Student: The target is the secretion system C-terminal sorting domain-containing protein from Neolewinella marina.

Target sequence: MTLTSGYLTEGYQQPSILVIPIARPAPEAGIALTVSPNPTADQIVLRMQSEYTGQLHLRLSALDGRAVIRSRWDTGVDSHTLDLRRLSAATYLLGVFNEDQELLTTYRIIRIK

Starting minibinder: GPEDISEEELHRRLIEAAREFGRRIRARGEPISLEEFRREAEAFLSQPEYRAVKERNGDYFPPVAAMAEGIPFAR

Modelled complex:
Amino acid sequence: MTLTSGYLTEGYQQPSILVIPIARPAPEAGIALTVSPNPTADQIVLRMQSEYTGQLHLRLSALDGRAVIRSRWDTGVDSHTLDLRRLSAATYLLGVFNEDQELLTTYRIIRIK
Amino acid sequence: GPEDISEEELHRRLIEAAREFGRRIRARGEPISLEEFRREAEAFLSQPEYRAVKERNGDYFPPVAAMAEGIPFAR
Repeated sequence: MTLTSGYLTEGYQQPSILVIPIARPAPEAGIALTVSPNPTADQIVLRMQSEYTGQLHLRLSALDGRAVIRSRWDTGVDSHTLDLRRLSAATYLLGVFNEDQELLTTYRIIRIK
Repeated sequence: GPEDISEEELHRRLIEAAREFGRRIRARGEPISLEEFRREAEAFLSQPEYRAVKERNGDYFPPVAAMAEGIPFAR
């Protein structure tokens, strides 16, 4: 049995941001959040660590694909909280979508207890 | 080396693989059962270029792919 759940709490912060006068937008795969605490017994707090702006659509799903929480985050607010207290202890996937419903990134969320 | 893949790079590869697989499934133009979807996902990840994703993220791949591309599951 292999433990492949090495993603615990954080998207990696990008290196120093280069600002170019006609700046290319950050690649969609370059969006990064911190997600903490993870593992959690109650809630997670998301914070933007990259230069993404705009609304994000968040979906927390069980591993069988069933969505258990949907939420929207205007990233003009510097943090966003999801309350996981009603969920059973398990591993979930957090999907982070842009306004066009394209998946930008995902995180493993470990709900303990 | 291939075993030195950062978690960030592995994350990116997971998303790209999930998108590619999901697009292939949607291109079939018909609903797919969850059980068949998971079997197809396992076969997809068995290709050599996806070894790192399979070894590190295989259990998470089907739900990520389903999220990424809006898979039409049969009842």

Tutor: All structures and effects here are computed by comparing predicted interfaces, and none is measured.

Student: In the first trial, does the binder stick better with isoleucine in place of its Glu7, aspartate in place of Glu55 and phenylalanine in place of Tyr60?

Tutor: No, predicted binding is worse. Only Tyr60 had steady contacts, in a loop against the target's Leu63, Thr91 and Arg108. The variant cannot be placed reliably, so the starting design remains the reference, our best so far.

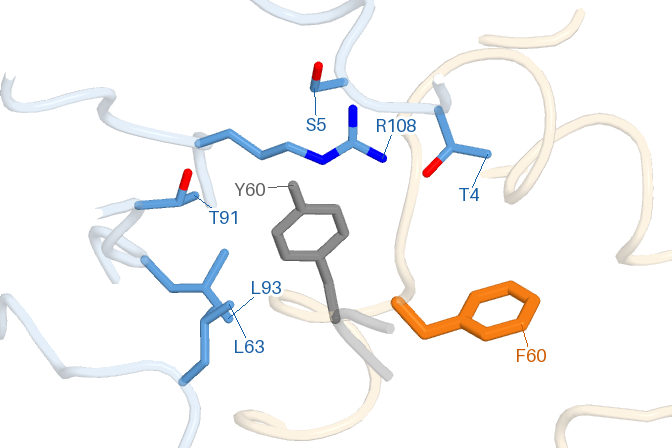
Phenylalanine in place of Tyr60, overlaid on the earlier pose near target Leu63, Thr91 and Arg108, with old side chains gray, new ones orange and target residues blue. The close-ups each come from a single predicted structure, whose polar contacts are dashed; the description keeps to bonds found in a majority of the models.

Student: Would phenylalanine in place of Tyr60 alone improve on the reference?

Tutor: No, it is a predicted setback, again with an uncertain pose. Only a hydroxyl is removed, so some polarity may suit this spot beside the target's Arg108.

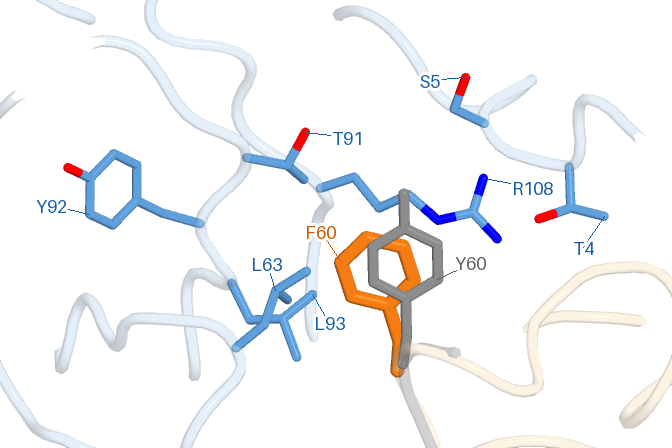
Phenylalanine in place of Tyr60, overlaid on the earlier pose near target Thr91, Leu93 and Arg108.

Student: Say whether lysine in place of Glu8 hurts or helps.

Tutor: Neither, in the prediction. This first-helix position loses its contact with the target's Tyr12 and the binder shifts, suggesting that contact matters little. We keep the reference.

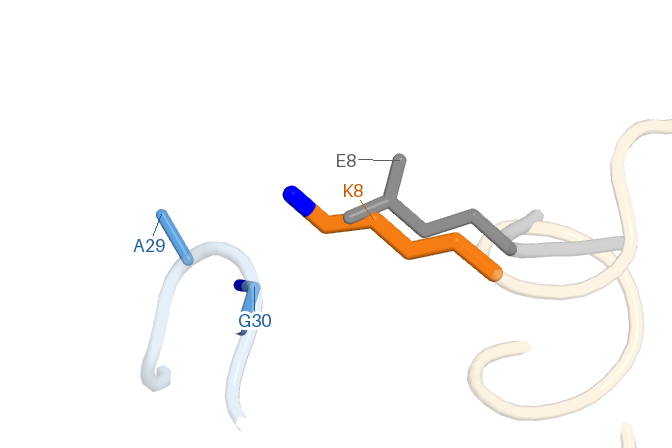
Lysine in place of Glu8, near target Ala29 and Gly30.

Student: Is binding stronger with alanine in place of Glu16, tyrosine in place of Arg19 and phenylalanine in place of Asn57?

Tutor: Yes, predicted binding improves, and this becomes the reference. Tyr19 keeps arginine's hydrogen bond to the backbone of the target's Leu103 and adds packing against that leucine, while the binder's Ile15 reaches target Leu104. Position 16 makes no steady contact, and Phe57 gives up a hydrogen bond to target Arg108. The ring on a hydrophobic patch plausibly helps, but no edit is isolated.

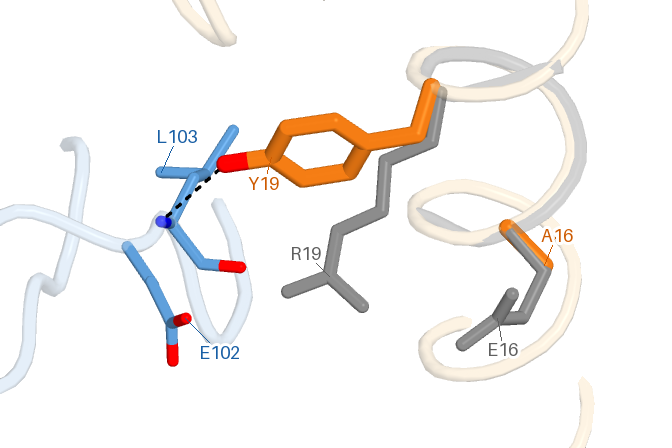
Tyrosine in place of Arg19 and alanine in place of Glu16, near target Glu102 and Leu103.

Student: Would a variant with arginine in place of Lys54, glutamate in place of Pro63 and aspartate in place of Gly70 beat the reference?

Tutor: No, it is a large predicted setback. Pro63, in the fourth helix, lay against the target's Leu93, while the other positions had no steady contact. With no reliable new pose, the cause is unclear.

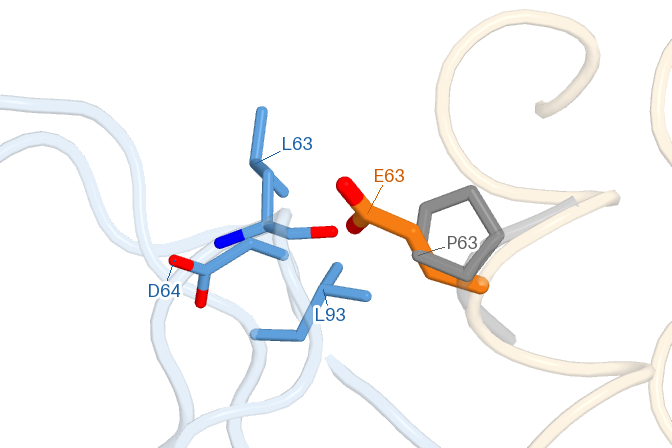
Glutamate in place of Pro63, overlaid on the earlier pose near target Leu63, Asp64 and Leu93.

Student: Does it hurt or help to put lysine in place of Arg12, glutamine in place of Arg23 and glutamate in place of Pro72?

Tutor: Neither, as modelled, so the reference stands. These positions had little contact before. Gln23 now meets the target's Ala23, but the binder's Met67 leaves target Leu103, perhaps an even trade.

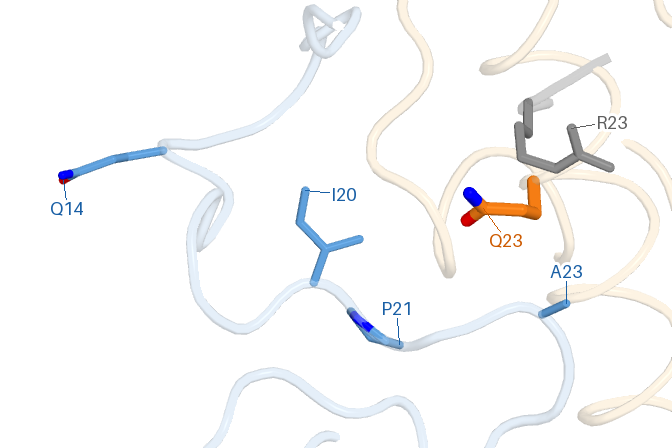
Glutamine in place of Arg23, near target Ile20, Pro21 and Ala23.

Student: Does the binder hold better with asparagine in place of Tyr50, glutamate in place of Pro63 and leucine in place of Ala74?

Tutor: Yes, predicted binding improves greatly, making this the reference. Glu63 packs against the target's Leu93 as proline did, Leu74 grazes target Asp64, and Asn50 has no steady contact. The binder shifts, bringing its Tyr19 onto target Ala26. These small changes hardly explain the gain. Glu63 also appeared in a much poorer variant, so its surroundings evidently matter.

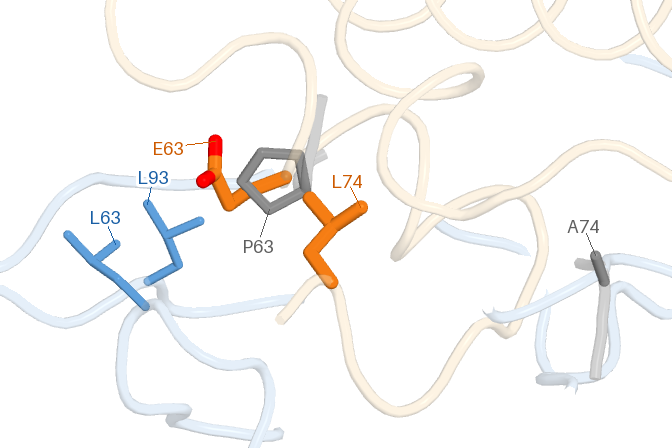
Glutamate in place of Pro63 and leucine in place of Ala74, near target Leu63 and Leu93.

Student: Would switching to lysine in place of Leu14, aspartate in place of Tyr60 and methionine in place of Glu69 be an improvement?

Tutor: No, the prediction is a lateral change, and we leave it. Lys14 hydrogen-bonds to the target's Thr106, which leucine only brushed, and Asp60 forms a salt bridge with target Arg108. Lost packing, of position 60 on target Leu93 and position 69 on target Leu8, may offset those gains.

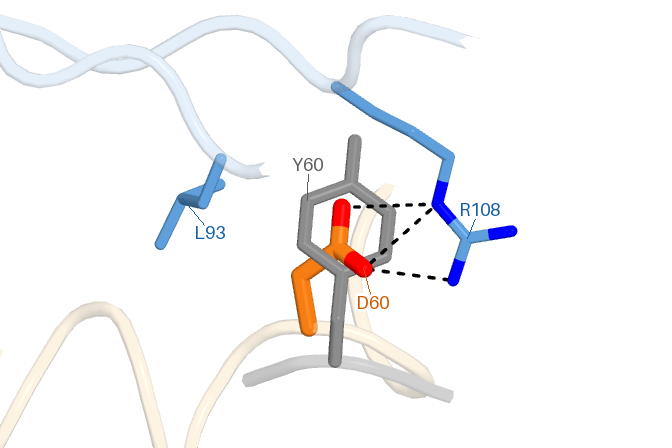
Aspartate in place of Tyr60, near target Leu93 and Arg108.

Student: Say whether tryptophan in place of Ile32, glutamine in place of Val64 and tryptophan in place of Glu69 hurt or help.

Tutor: They hurt predicted binding. Trp32 only skims the target, like isoleucine, and Gln64 keeps valine's contact with target Thr106. Trp69 trades target Leu8 for Ile20, Pro21 and Arg24. The contacts offer no clear explanation, though burying polar glutamine could be costly.

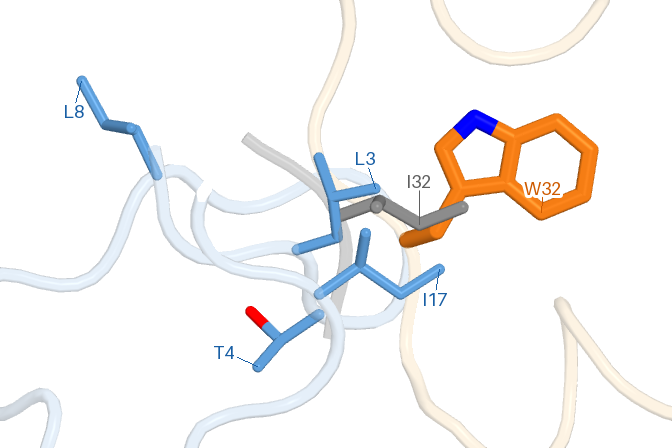
Tryptophan in place of Ile32, near target Leu8 and Ile17.

Student: Does serine in place of Glu69 make the binder stick better?

Tutor: Yes, predicted binding improves, and this edit joins the reference. Position 69, in the fourth helix, leaves the target's Leu8, packs against its Pro21 and forms a backbone-to-backbone hydrogen bond with its Ile22. The binder's Tyr19, Arg23 and Ile25 also gain contacts along that loop. A small side chain probably lets the backbones approach.

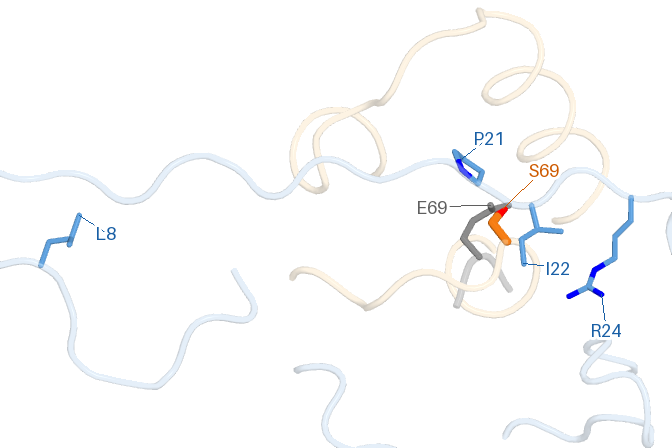
Serine in place of Glu69, near target Leu8, Pro21, Ile22 and Arg24.

Student: Would we gain from a variant with isoleucine in place of Ser33, arginine in place of Ser69 and tryptophan in place of Ile71?

Tutor: No, a setback is predicted. Arg69 loses serine's packing and backbone bond, Trp71 moves from the target's Val19 to its Ile17 and Leu18, and position 33 stays marginal. The added bulk may displace the target's loop.

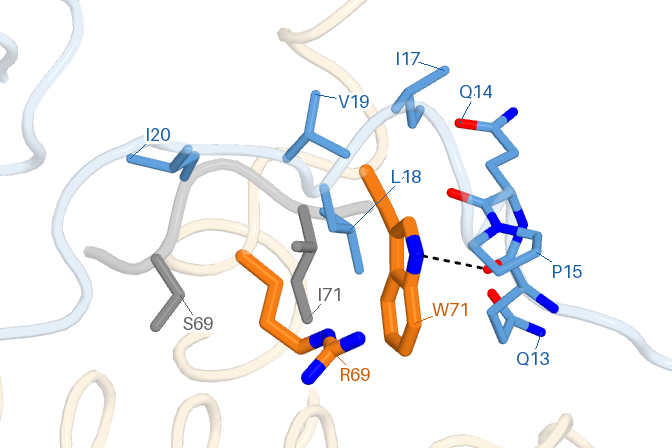
Tryptophan in place of Ile71 and arginine in place of Ser69, near target Ile17, Leu18 and Val19.

Student: Do arginine in place of Tyr19, valine in place of Ala68 and serine in place of Arg75 hurt or help?

Tutor: They hurt predicted binding badly. Tyr19 lay along the target's Arg24 to Pro27 and bonded to its Leu103 backbone, whereas arginine offers just a bond to the target's Arg24 backbone. Val68 gains packing on target Leu103, but Ser75 loosens contact with target Leu63. Losing the ring is a likely contributor.

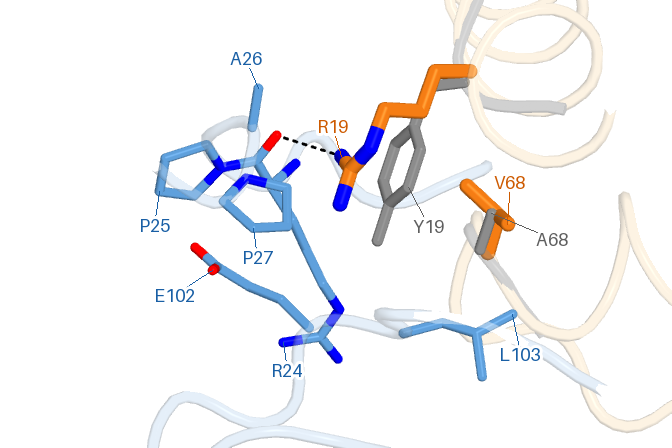
Arginine in place of Tyr19 and valine in place of Ala68, near target Arg24 to Pro27 and Leu103.

Student: Is binding tighter with alanine in place of Ile15, serine in place of Glu35 and alanine in place of Glu63?

Tutor: No, it is predicted to be far worse, with a different pose. Ile15 covered the target's Leu103, Leu104 and Thr105, which alanine seems too short to do. Position 63 also moves from target Leu93 to target Leu63, so the blame may be shared. Position 35 has no steady contact either way.

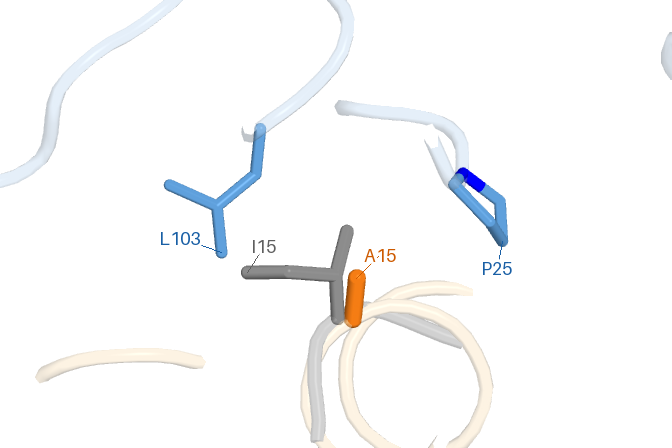
Alanine in place of Ile15, near target Pro25 and Leu103.

Student: Would methionine in place of Arg23, lysine in place of Ile25 and arginine in place of Ile32 improve on the reference?

Tutor: No, that is a predicted step back. Met23 keeps the packing but loses the hydrogen bond to the target's Arg24 backbone. Lys25 leaves target Pro21, and backbone pairing of binder residues 32 and 34 with target Val19 and Ile17 disappears. Charges probably suit this hydrophobic stretch poorly.

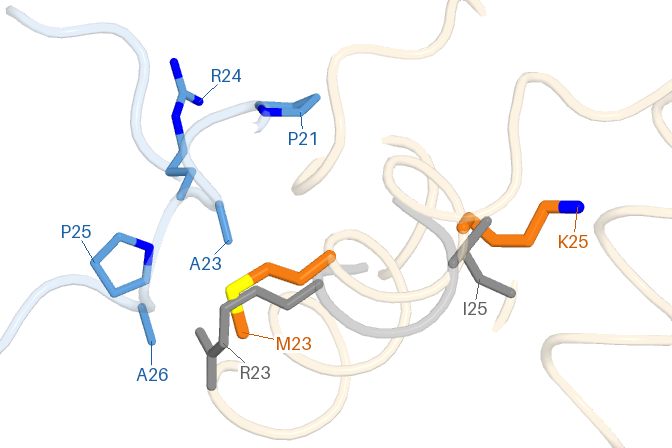
Methionine in place of Arg23 and lysine in place of Ile25, near target Pro21, Ala23 and Arg24.

Student: Say whether serine in place of Pro2, arginine in place of Tyr19 and serine in place of Arg75 hurt or help.

Tutor: They hurt considerably in the model. Position 2 has no steady contact, Arg19 only grazes the loop tyrosine covered, and Ser75 leaves the target's Leu63. These last two edits have now fared badly together twice, but their effects remain unseparated.

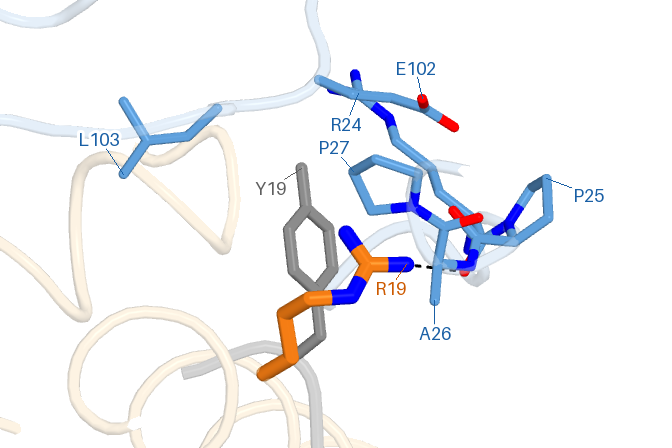
Arginine in place of Tyr19, near target Arg24 to Pro27 and Leu103.

Student: Does the binder stick better with serine in place of Tyr19, tyrosine in place of Met67 and leucine in place of Ser69?

Tutor: No, predicted binding is much worse. Tyr67 keeps methionine's contacts with the target's Leu93, Phe97 and Leu103 and adds others, including a hydrogen bond to its Ser61. But Ser19 loses nearly all the ring's contacts, and Leu69 loses the backbone bond to target Ile22. Those losses probably dominate.

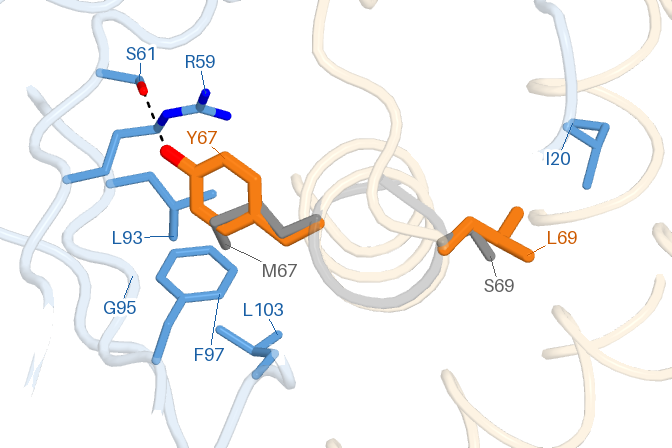
Tyrosine in place of Met67 and leucine in place of Ser69, near target Ile20, Ser61, Leu93 and Phe97.

Student: Would a variant with threonine in place of Arg23, leucine in place of Phe37 and methionine in place of Ser69 be an advance?

Tutor: No, it is a modelled setback. All three positions lose their hold on the target's loop from Pro21 to Arg24. Threonine and leucine may lack the reach, while methionine may crowd it.

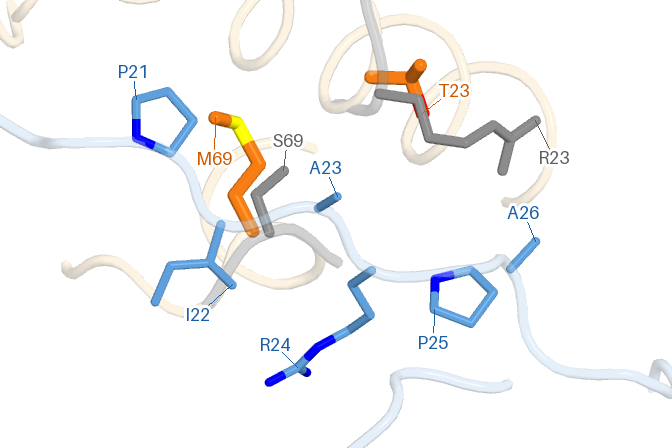
Threonine in place of Arg23 and methionine in place of Ser69, near target Pro21 to Arg24.

Student: Does it hurt or help to have valine in place of Ile25, leucine in place of Val64 and leucine in place of Ile71?

Tutor: It hurts predicted binding greatly. Each keeps its target partner, respectively Pro21, Thr106 and Val19. Elsewhere, the binder's Asp59 loses its salt bridge to target Arg108, Glu63 leaves target Leu93, and Phe73 leaves target Ser61. Small shape changes may spread across the interface, though the contacts do not show how.

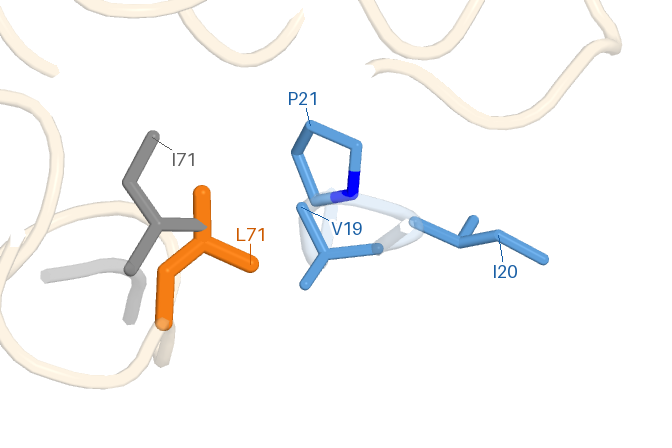
Leucine in place of Ile71, near target Val19, Ile20 and Pro21.

Student: Which design is best overall?

Tutor: The reference that gained Ser69, which also carries Ala16, Tyr19, Asn50, Phe57, Glu63 and Leu74. Its predicted binding is far better than the start's, with a confidently modelled interface.

Final sequence: GPEDISEEELHRRLIAAAYEFGRRIRARGEPISLEEFRREAEAFLSQPENRAVKERFGDYFPEVAAMASGIPFLR

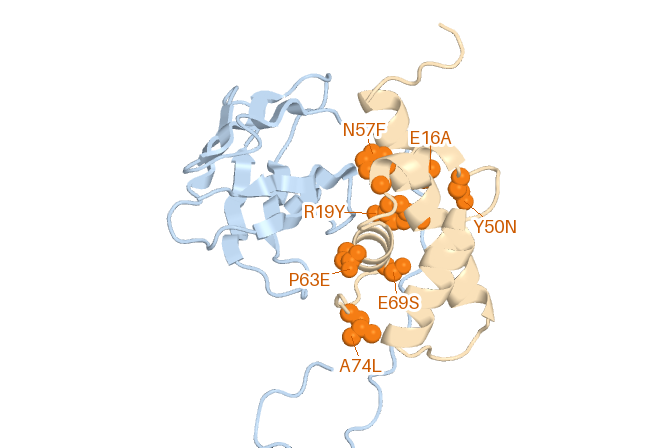
The final complex, with the target pale blue, the binder pale orange and side chains that differ from the start as orange spheres.

Student: What does this target want from a binder?

Tutor: The predictions favor hydrophobic cover for the target's strands, from the binder's Ile15 on Leu103 to Thr105, its Val64 on Thr106, and its Met67 and Phe73 around Leu93. Near target Arg108, they favor acidic or polar groups, such as the binder's Asp59 and Tyr60.

Along the target's loop from Ile17 to Pro27, they favor an aromatic ring at binder position 19, a long hydrogen-bond donor at 23, hydrophobic side chains at 25, 37 and 71, backbone pairing at 32 and 34, and a small residue at 69.

They argue against shrinking the binder's Ile15, replacing Tyr19, putting bulk at 69 or charge at 25 and 32, and assuming similar hydrophobic residues are interchangeable. Most of this is inferred from combined edits, since only serine at 69 improves the prediction in isolation.